User: The target is a bacterial phospholipid/glycerol acyltransferase domain-containing protein.

Target sequence: MKDIKITDNHPVKKRKKLGPIGRFLLKLVNWNIVGNLPDKKRIIIASAPHSSTFDAIYAYFVCLAVDLKFYFLGSVSMFTRIVVPLPFKKNPDKLGIPHPFGAFQNKRLIEFGGIPVWRAKSTGVTQQVIEQLETKEKFILYLTVEGEMKTNQTIKSGFHYIGKALDATIVPTKIDYKNRRFELMDVLELTDSVEVDKEALMDRYHLVQGKNKTFFKPGSK

Starting nanobody, numbered sequentially: QLQLVESGGGLVQPGGSLRLSCEASGFPLELLEIGWYRQAPGKQRELVAYINKKGNTIYADSVKGRFTISRDNAKNTVYLQMNSLRPEDTAIYYCAKAQLIGGRVRPSYWGKGTPVTVSS

In silico complex, binder last:
């Protein structure tokens, strides 16, 4: 794994004790990260194609291995509960069963960069993310841009609105299962049109093989 | 593209009032924080007032008690009510997209400005 160049504009971790563990875990799973981060204070890693929950696990190992602080989104249920599959989904903010270590789990996930979001609130997820990041001088936000994890994926609008509101730099990032790596690509310049920007992202991810051999198709609704 | 268009400037006598408007287009105002700045001839632009998304405000000491910033997200517009105007308030007034970072208001995008002249 080549070292990613870190500059004074990048958010570094205050505690780097887990870096060697992260590098070891990446070696065990034979996964890597390539490319360069731009020399910018506020960065959104717009990742796709997201075809497996293992994408998040590999991203987490990269976060441990590098000296950078990353933020990621999670439902509030993920922070305090044992999330179990239920036959119905009444309240996405209360999935699963509470447990006695919920406060510890919440504390640990926030320490690792978790941003809790309330998906049932009338305040949309985009506004919640903006509110939690807008006072931070530096951040790297890991954002999966797909609306669904399976085939025929569409691009969500969050990267566009969060990026423009926070003056953040968009770094499209391929999740490449064939080569077992995250590839940081050239910066995407946001336009006035969310639809143009979605199309530009989709073109960047074209023909990338996902974990389940699902290819991201350009022009999906 | 986000466009910020200022209006409401003009000539006014000392002690008078003006209401400046900043209309945002091409982006939802509810996702933005806005600052009003001014630039007198030969001087640097200075912050006059700031408003965040929740309506919390910051004012320059020179305008506290005289100027009021407000926002109307439904009209995509931020206002600056300027009362008890003084000749020292003569400047070009700019609306800016801004963010409060580290205790400082940081502008990132500017409108074209609207001139305000306070003279007898």
């Amino acid at each position: 794994m080549k070292d990613i160049k870190i500059t004074d504009n990048h958010p570094v971790k205050k505690r780097k004790k887990l870096g060697p563990i992260g590098r070891f875990l990446l070696k065990l799973v034979n996964w890597n990260i390539v490319g360069n981060l731009p020399d910018k204070k506020r960065i959104i890693i717009a990742s796709a194609p997201h075809s497996s929950t293992f994408d998040a696990i590999y991203a987490y190992f990269v976060c441990l291995a590098v000296d950078l602080k990353f933020y990621f989104l999670g439902s509030v249920s993920m922070f305090t509960r044992i999330v179990v599959p239920l036959p119905f989904k009444k309240n996405p903010d209360k999935l699963g069963i509470p447990h006695p270590f919920g406060a510890f789990q919440n504390k640990r996930l926030i320490e690792f960069g978790g941003i809790p979001v309330w998906r049932a609130k009338s305040t949309g997820v985009t506004q919640q993310v903006i509110e939690q990041l807008e006072t931070k001088e530096k951040f790297i936000l890991y954002l999966t841009v797909e609306g669904e994890m399976k085939t025929n994926q569409t691009i969500k609008s969050g990267f566009h609105y969060i990026g423009k509101a926070l003056d953040a730099t968009i770094v499209p990032t391929k999740i490449d299962y064939k080569n077992r790596r995250f590839e940081l690509m050239d910066v995407l310049e946001l336009t006035d049109s969310v639809e143009v920007d979605k199309e530009a992202l989709m073109d960047r991810y074209h023909l990338v093989q996902g974990k389940n051999k699902t290819f991201f198709k350009p022009g999906s609704k | 593209q986000l466009q910020l268009v200022e209006s409401g400037g003009g000539l006014v006598q000392p002690g008078g009032s003006l209401r400046l408007s900043c209309e945002a287009s091409g982006f939802p105002l509810e996702l933005l924080e806005i600052g009003w700045y001014r630039q007198a001839p030969g001087k640097q632009r200075e912050l006059v007032a700031y408003i965040n998304k929740k309506g919390n405000t910051i004012y320059a000491d020179s305008v506290k008690g005289r100027f009021t910033i407000s926002r109307d997200n439904a009209k995509n517009t931020v206002y600056l009510q300027m009362n008890s105007l003084r000749p020292e308030d003569t400047a070009i007034y700019y609306c800016a997209k801004a963010q409060l970072i580290g205790g400082r208001v940081r502008p990132s995008y500017w409108g074209k400005g609207t001139p305000v002249t306070v003279s007898s």

Advisor: All structures and shifts in binding here are predictions, not measurements.

User: What does Q99M do? In the binder's CDR3, Gln99 hydrogen-bonds to target Arg42 and Asp167.

Advisor: It is favored by the calculation and becomes the template, the design that further mutations build on. Met99 trades those bonds for packing against target Arg42, Glu134 and Leu166. Covering the leucine with a nonpolar side chain may repay the loss.

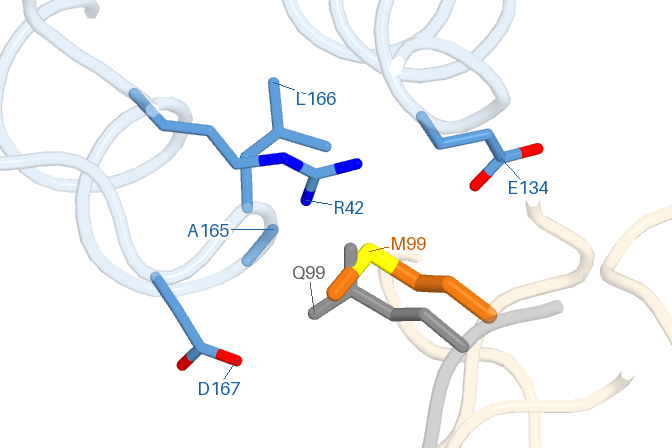
Q99M, with the old side chain gray, the new one orange, and target Arg42, Glu134, Leu166 and Asp167 blue. The close-ups each come from a single predicted structure, whose polar contacts are dashed; the text follows the consensus of the predictions, so the two can differ.

User: And K53L? In CDR2, Lys53 rests on target Glu131 and forms a salt bridge with Glu134.

Advisor: The calculation favors it, so it joins the template. Leu53 lies against target Ile130 and Glu131, while binder Lys54 also reaches Glu131. This stretch of helix seems to reward aliphatic packing more than an ion pair.

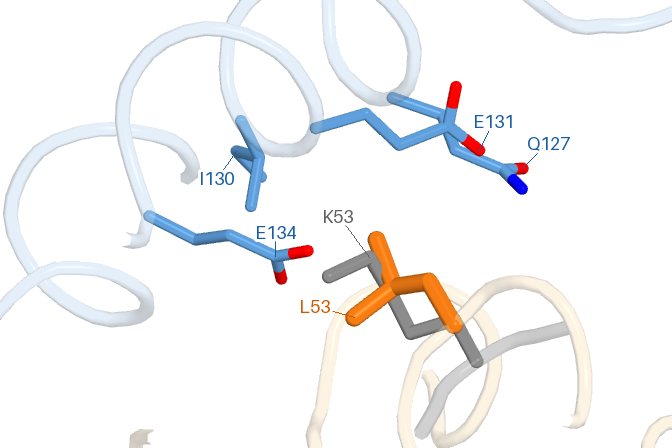
K53L beside target Ile130, Glu131 and Glu134.

User: What about L53Y, replacing that leucine on target Ile130 and Glu131?

Advisor: Tyrosine is disfavored, and Leu53 stays. Tyr53 touches target Glu131 and hydrogen-bonds to its backbone but leaves Ile130, which suggests the nonpolar contact matters more.

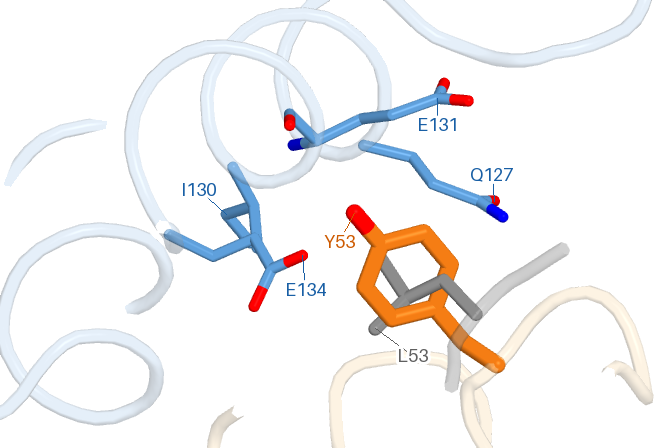
L53Y beside target Ile130 and Glu131.

User: How does K97V fare? CDR3's Lys97 bonds to the backbone of target Lys164 and Ala165, leans on Ala165 and pairs with Asp167.

Advisor: It is strongly disfavored, so the template keeps Lys97. No reliable binding arrangement emerges for the variant. Valine, short and uncharged, presumably cannot replace the hydrogen bonds or the salt bridge.

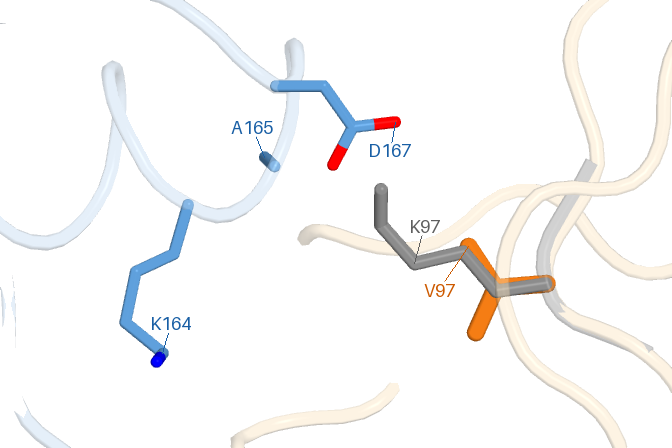
K97V overlaid on the template's pose, near target Lys164, Ala165 and Asp167.

User: And M99V+I101Q? Binder Met99 now touches target Arg42, Leu166 and Asp167, while Ile101 touches target Arg42 and Glu137.

Advisor: The pair is favored and carried forward. Val99 retains target Leu166 and Asp167, and Gln101 retains Arg42. Elsewhere, binder Glu30 meets target Gln127, while binder Asn52 and the Leu53 backbone gain contacts with Glu134. The loops may settle better, though this step alone cannot credit either mutation.

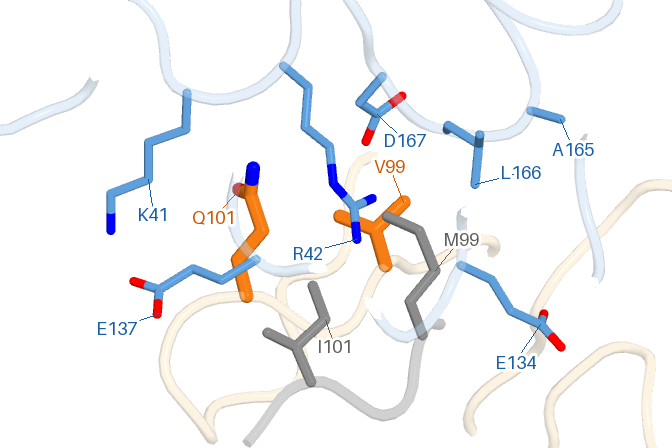
M99V+I101Q among target Arg42, Glu137, Leu166 and Asp167.

User: What happens with V99M, given that Val99 sits against target Leu166 and Asp167?

Advisor: The calculation disfavors it, and Val99 remains. Methionine touches the same residues, but binder Leu100 and Gln101 lose contacts with target Arg42, and Glu30 leaves target Gln127. In this setting, the smaller valine seems to accommodate its neighbors better.

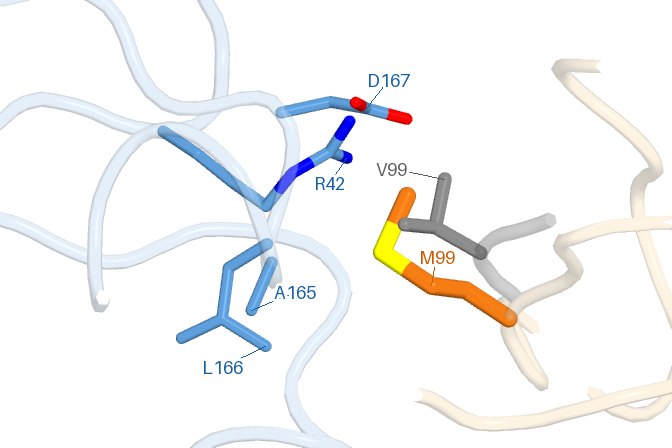
V99M near target Arg42, Leu166 and Asp167.

User: How about E33D? In CDR1, Glu33 lies close to the like-charged target Glu134.

Advisor: This is heavily disfavored and is not kept. Asp33 still faces that negative charge, and the binder loses hydrogen bonds from Leu53 to target Glu134 and from Lys97 to target Ala165. Shortening the acid probably disturbs the fit without relieving the repulsion.

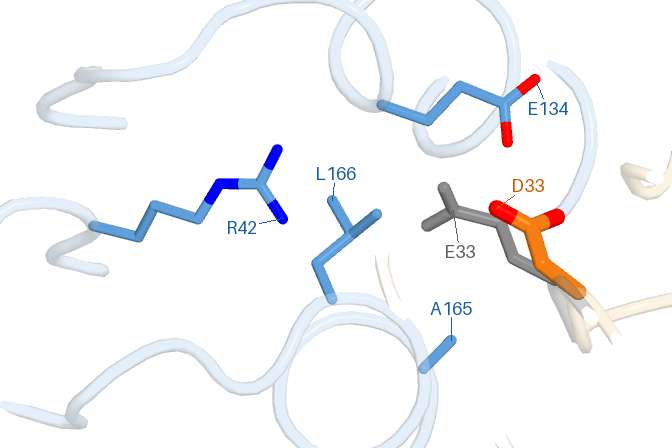
E33D near target Arg42 and Glu134.

User: And G102R? CDR3's Gly102 only grazes target Glu137.

Advisor: The calculation disfavors it by a wide margin, so Gly102 stays. The modelled complex is too uncertain to read contacts from. Arginine may be too bulky, or the loop may need glycine's flexibility.

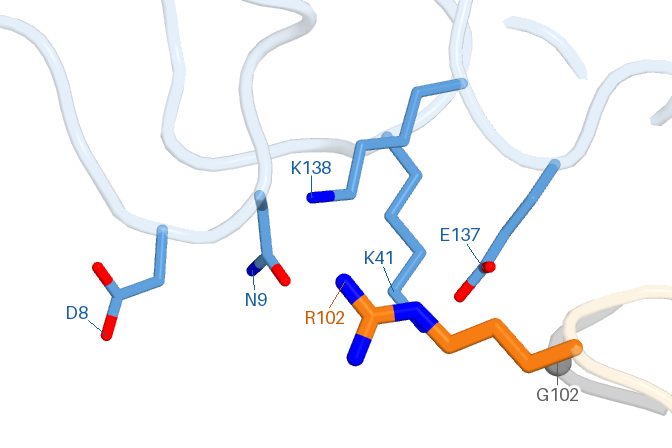
G102R overlaid on the template's pose, near target Lys41, Glu137 and Lys138.

User: What does E33S+V99H do? Binder Glu33 is near target Glu134, and Val99 contacts target Leu166 and Asp167.

Advisor: The outcome is about neutral, leaving the template unchanged. Ser33 hydrogen-bonds to target Glu134. His99 touches target Leu166 and bonds to Asp167 and the Ala165 backbone. Binder Asn52 loses its hold on Glu134, however, so gains and losses may cancel.

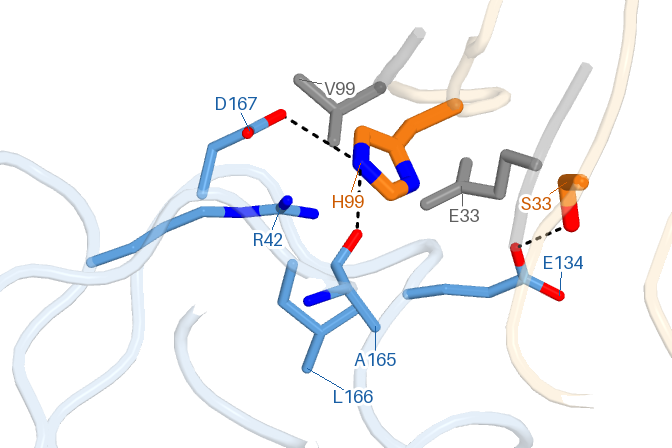
E33S+V99H with target Glu134, Ala165, Leu166 and Asp167.

User: And L53H? Binder Leu53 now lies against target Ile130, Glu131 and Glu134, with its backbone bonded to Glu134.

Advisor: Histidine is strongly disfavored, and leucine is retained. The variant cannot be placed with confidence. As with tyrosine, a ring bearing polar atoms may suit this patch poorly.

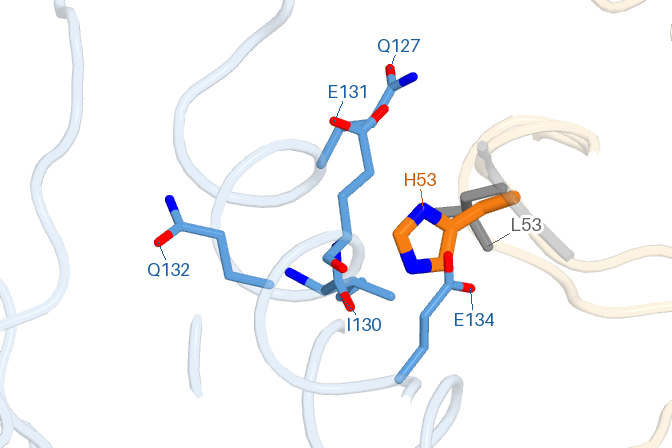
L53H overlaid on the template's pose, near target Ile130, Glu131 and Glu134.

User: What about E30Y, where CDR1's Glu30 rests on target Gln127?

Advisor: The calculation sharply disfavors it, so Glu30 stays. Tyr30 still touches Gln127, and the contacts do not explain the drop.

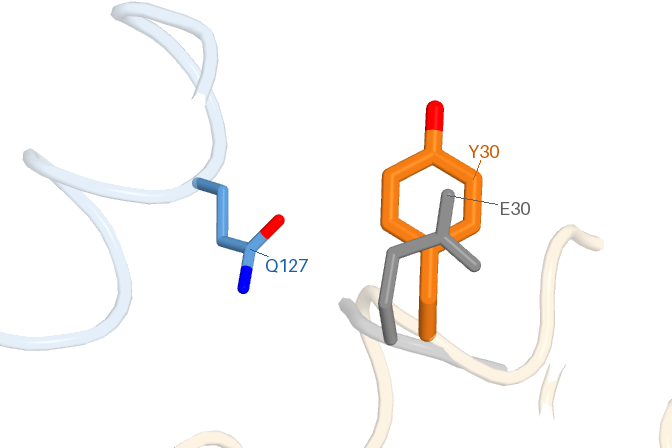
E30Y beside target Gln127.

User: How does E30L+K97D fare? Binder Glu30 touches target Gln127, and Lys97 engages target Lys164, Ala165 and Asp167.

Advisor: This pair is strongly disfavored, and the template stands. There is no trustworthy pose. An acid facing target Asp167 would plausibly be repelled, but the two mutations' effects cannot be separated.

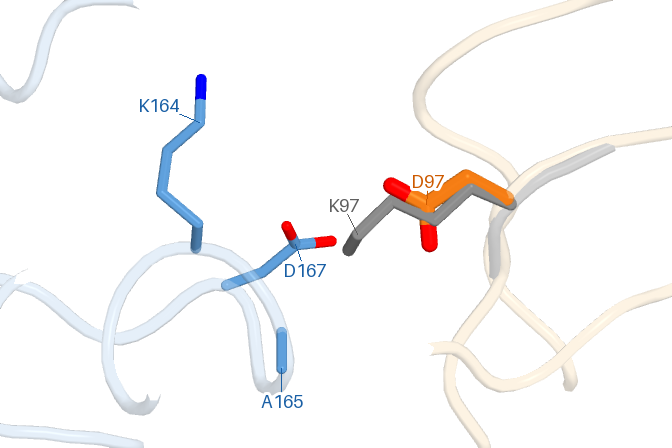
K97D overlaid on the template's pose, near target Lys164, Ala165 and Asp167.

User: And E33S+V99M? Again, binder Glu33 neighbors target Glu134, and Val99 contacts target Leu166 and Asp167.

Advisor: The calculation favors this pair, making it the template. Ser33 hydrogen-bonds to target Glu134, and Met99 packs against Glu134 and Leu166. Binder Gln101 gains a bond to the Glu134 backbone and contacts with target Thr135 and Lys136. Since V99M alone is disfavored, serine makes the difference alongside methionine, probably by replacing repulsion with a hydrogen bond.

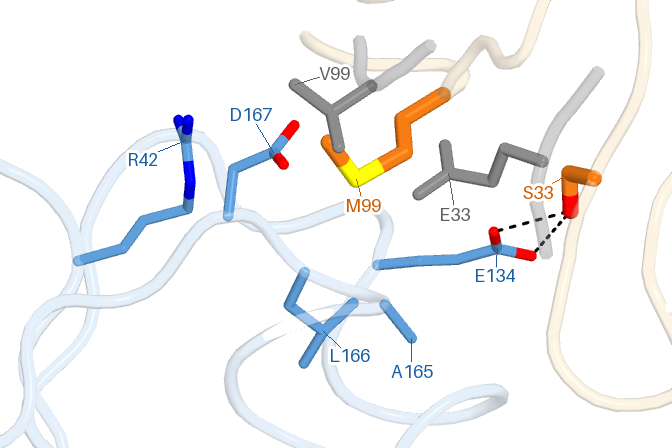
E33S+V99M with target Arg42, Glu134 and Leu166.

User: What does N52T do? CDR2's Asn52 now only brushes target Glu134.

Advisor: It is heavily disfavored, so Asn52 remains. Thr52 makes equally little contact, leaving no clear cause at the interface. Its branched side chain might alter the loop's shape.

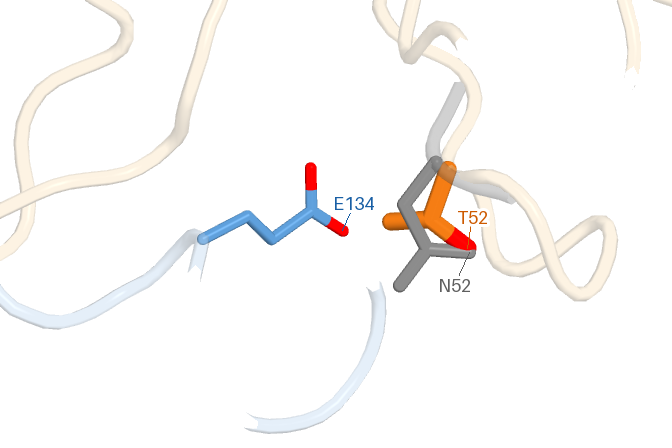
N52T near target Glu134.

User: Which design ranks highest overall?

Advisor: The one carrying E33S+K53L+Q99M+I101Q. The calculation strongly favors it over the start, and its interface is predicted with confidence.

Its sequence: QLQLVESGGGLVQPGGSLRLSCEASGFPLELLSIGWYRQAPGKQRELVAYINLKGNTIYADSVKGRFTISRDNAKNTVYLQMNSLRPEDTAIYYCAKAMLQGGRVRPSYWGKGTPVTVSS

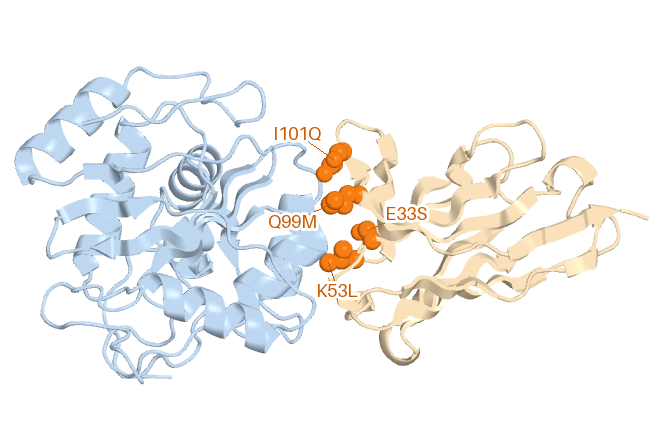
The final complex, with the target pale blue, the binder pale orange and side chains that differ from the start as orange spheres.

User: What does this target want from a binder?

Advisor: The predictions favor lysine at binder position 97, pairing with target Asp167 and bonding to the nearby backbone, and leucine at 53, against target Ile130. They also favor a small, neutral hydrogen-bonding residue at 33, facing target Glu134, combined with methionine at 99 over target Leu166. Those choices are linked: valine beats methionine when Glu33 and Gln101 are present, while methionine beats histidine alongside Ser33.

Binder Gln101 adds a bond to the target's backbone. Binder Phe27, Pro28 and Leu31 supply nonpolar packing around target Tyr161, though no step tests them.

The predictions argue against replacing binder Lys97, putting tyrosine or histidine at 53, or placing aspartate at 33. They also disfavor Tyr30, Thr52 and Arg102, so a position with little contact is not necessarily free to change.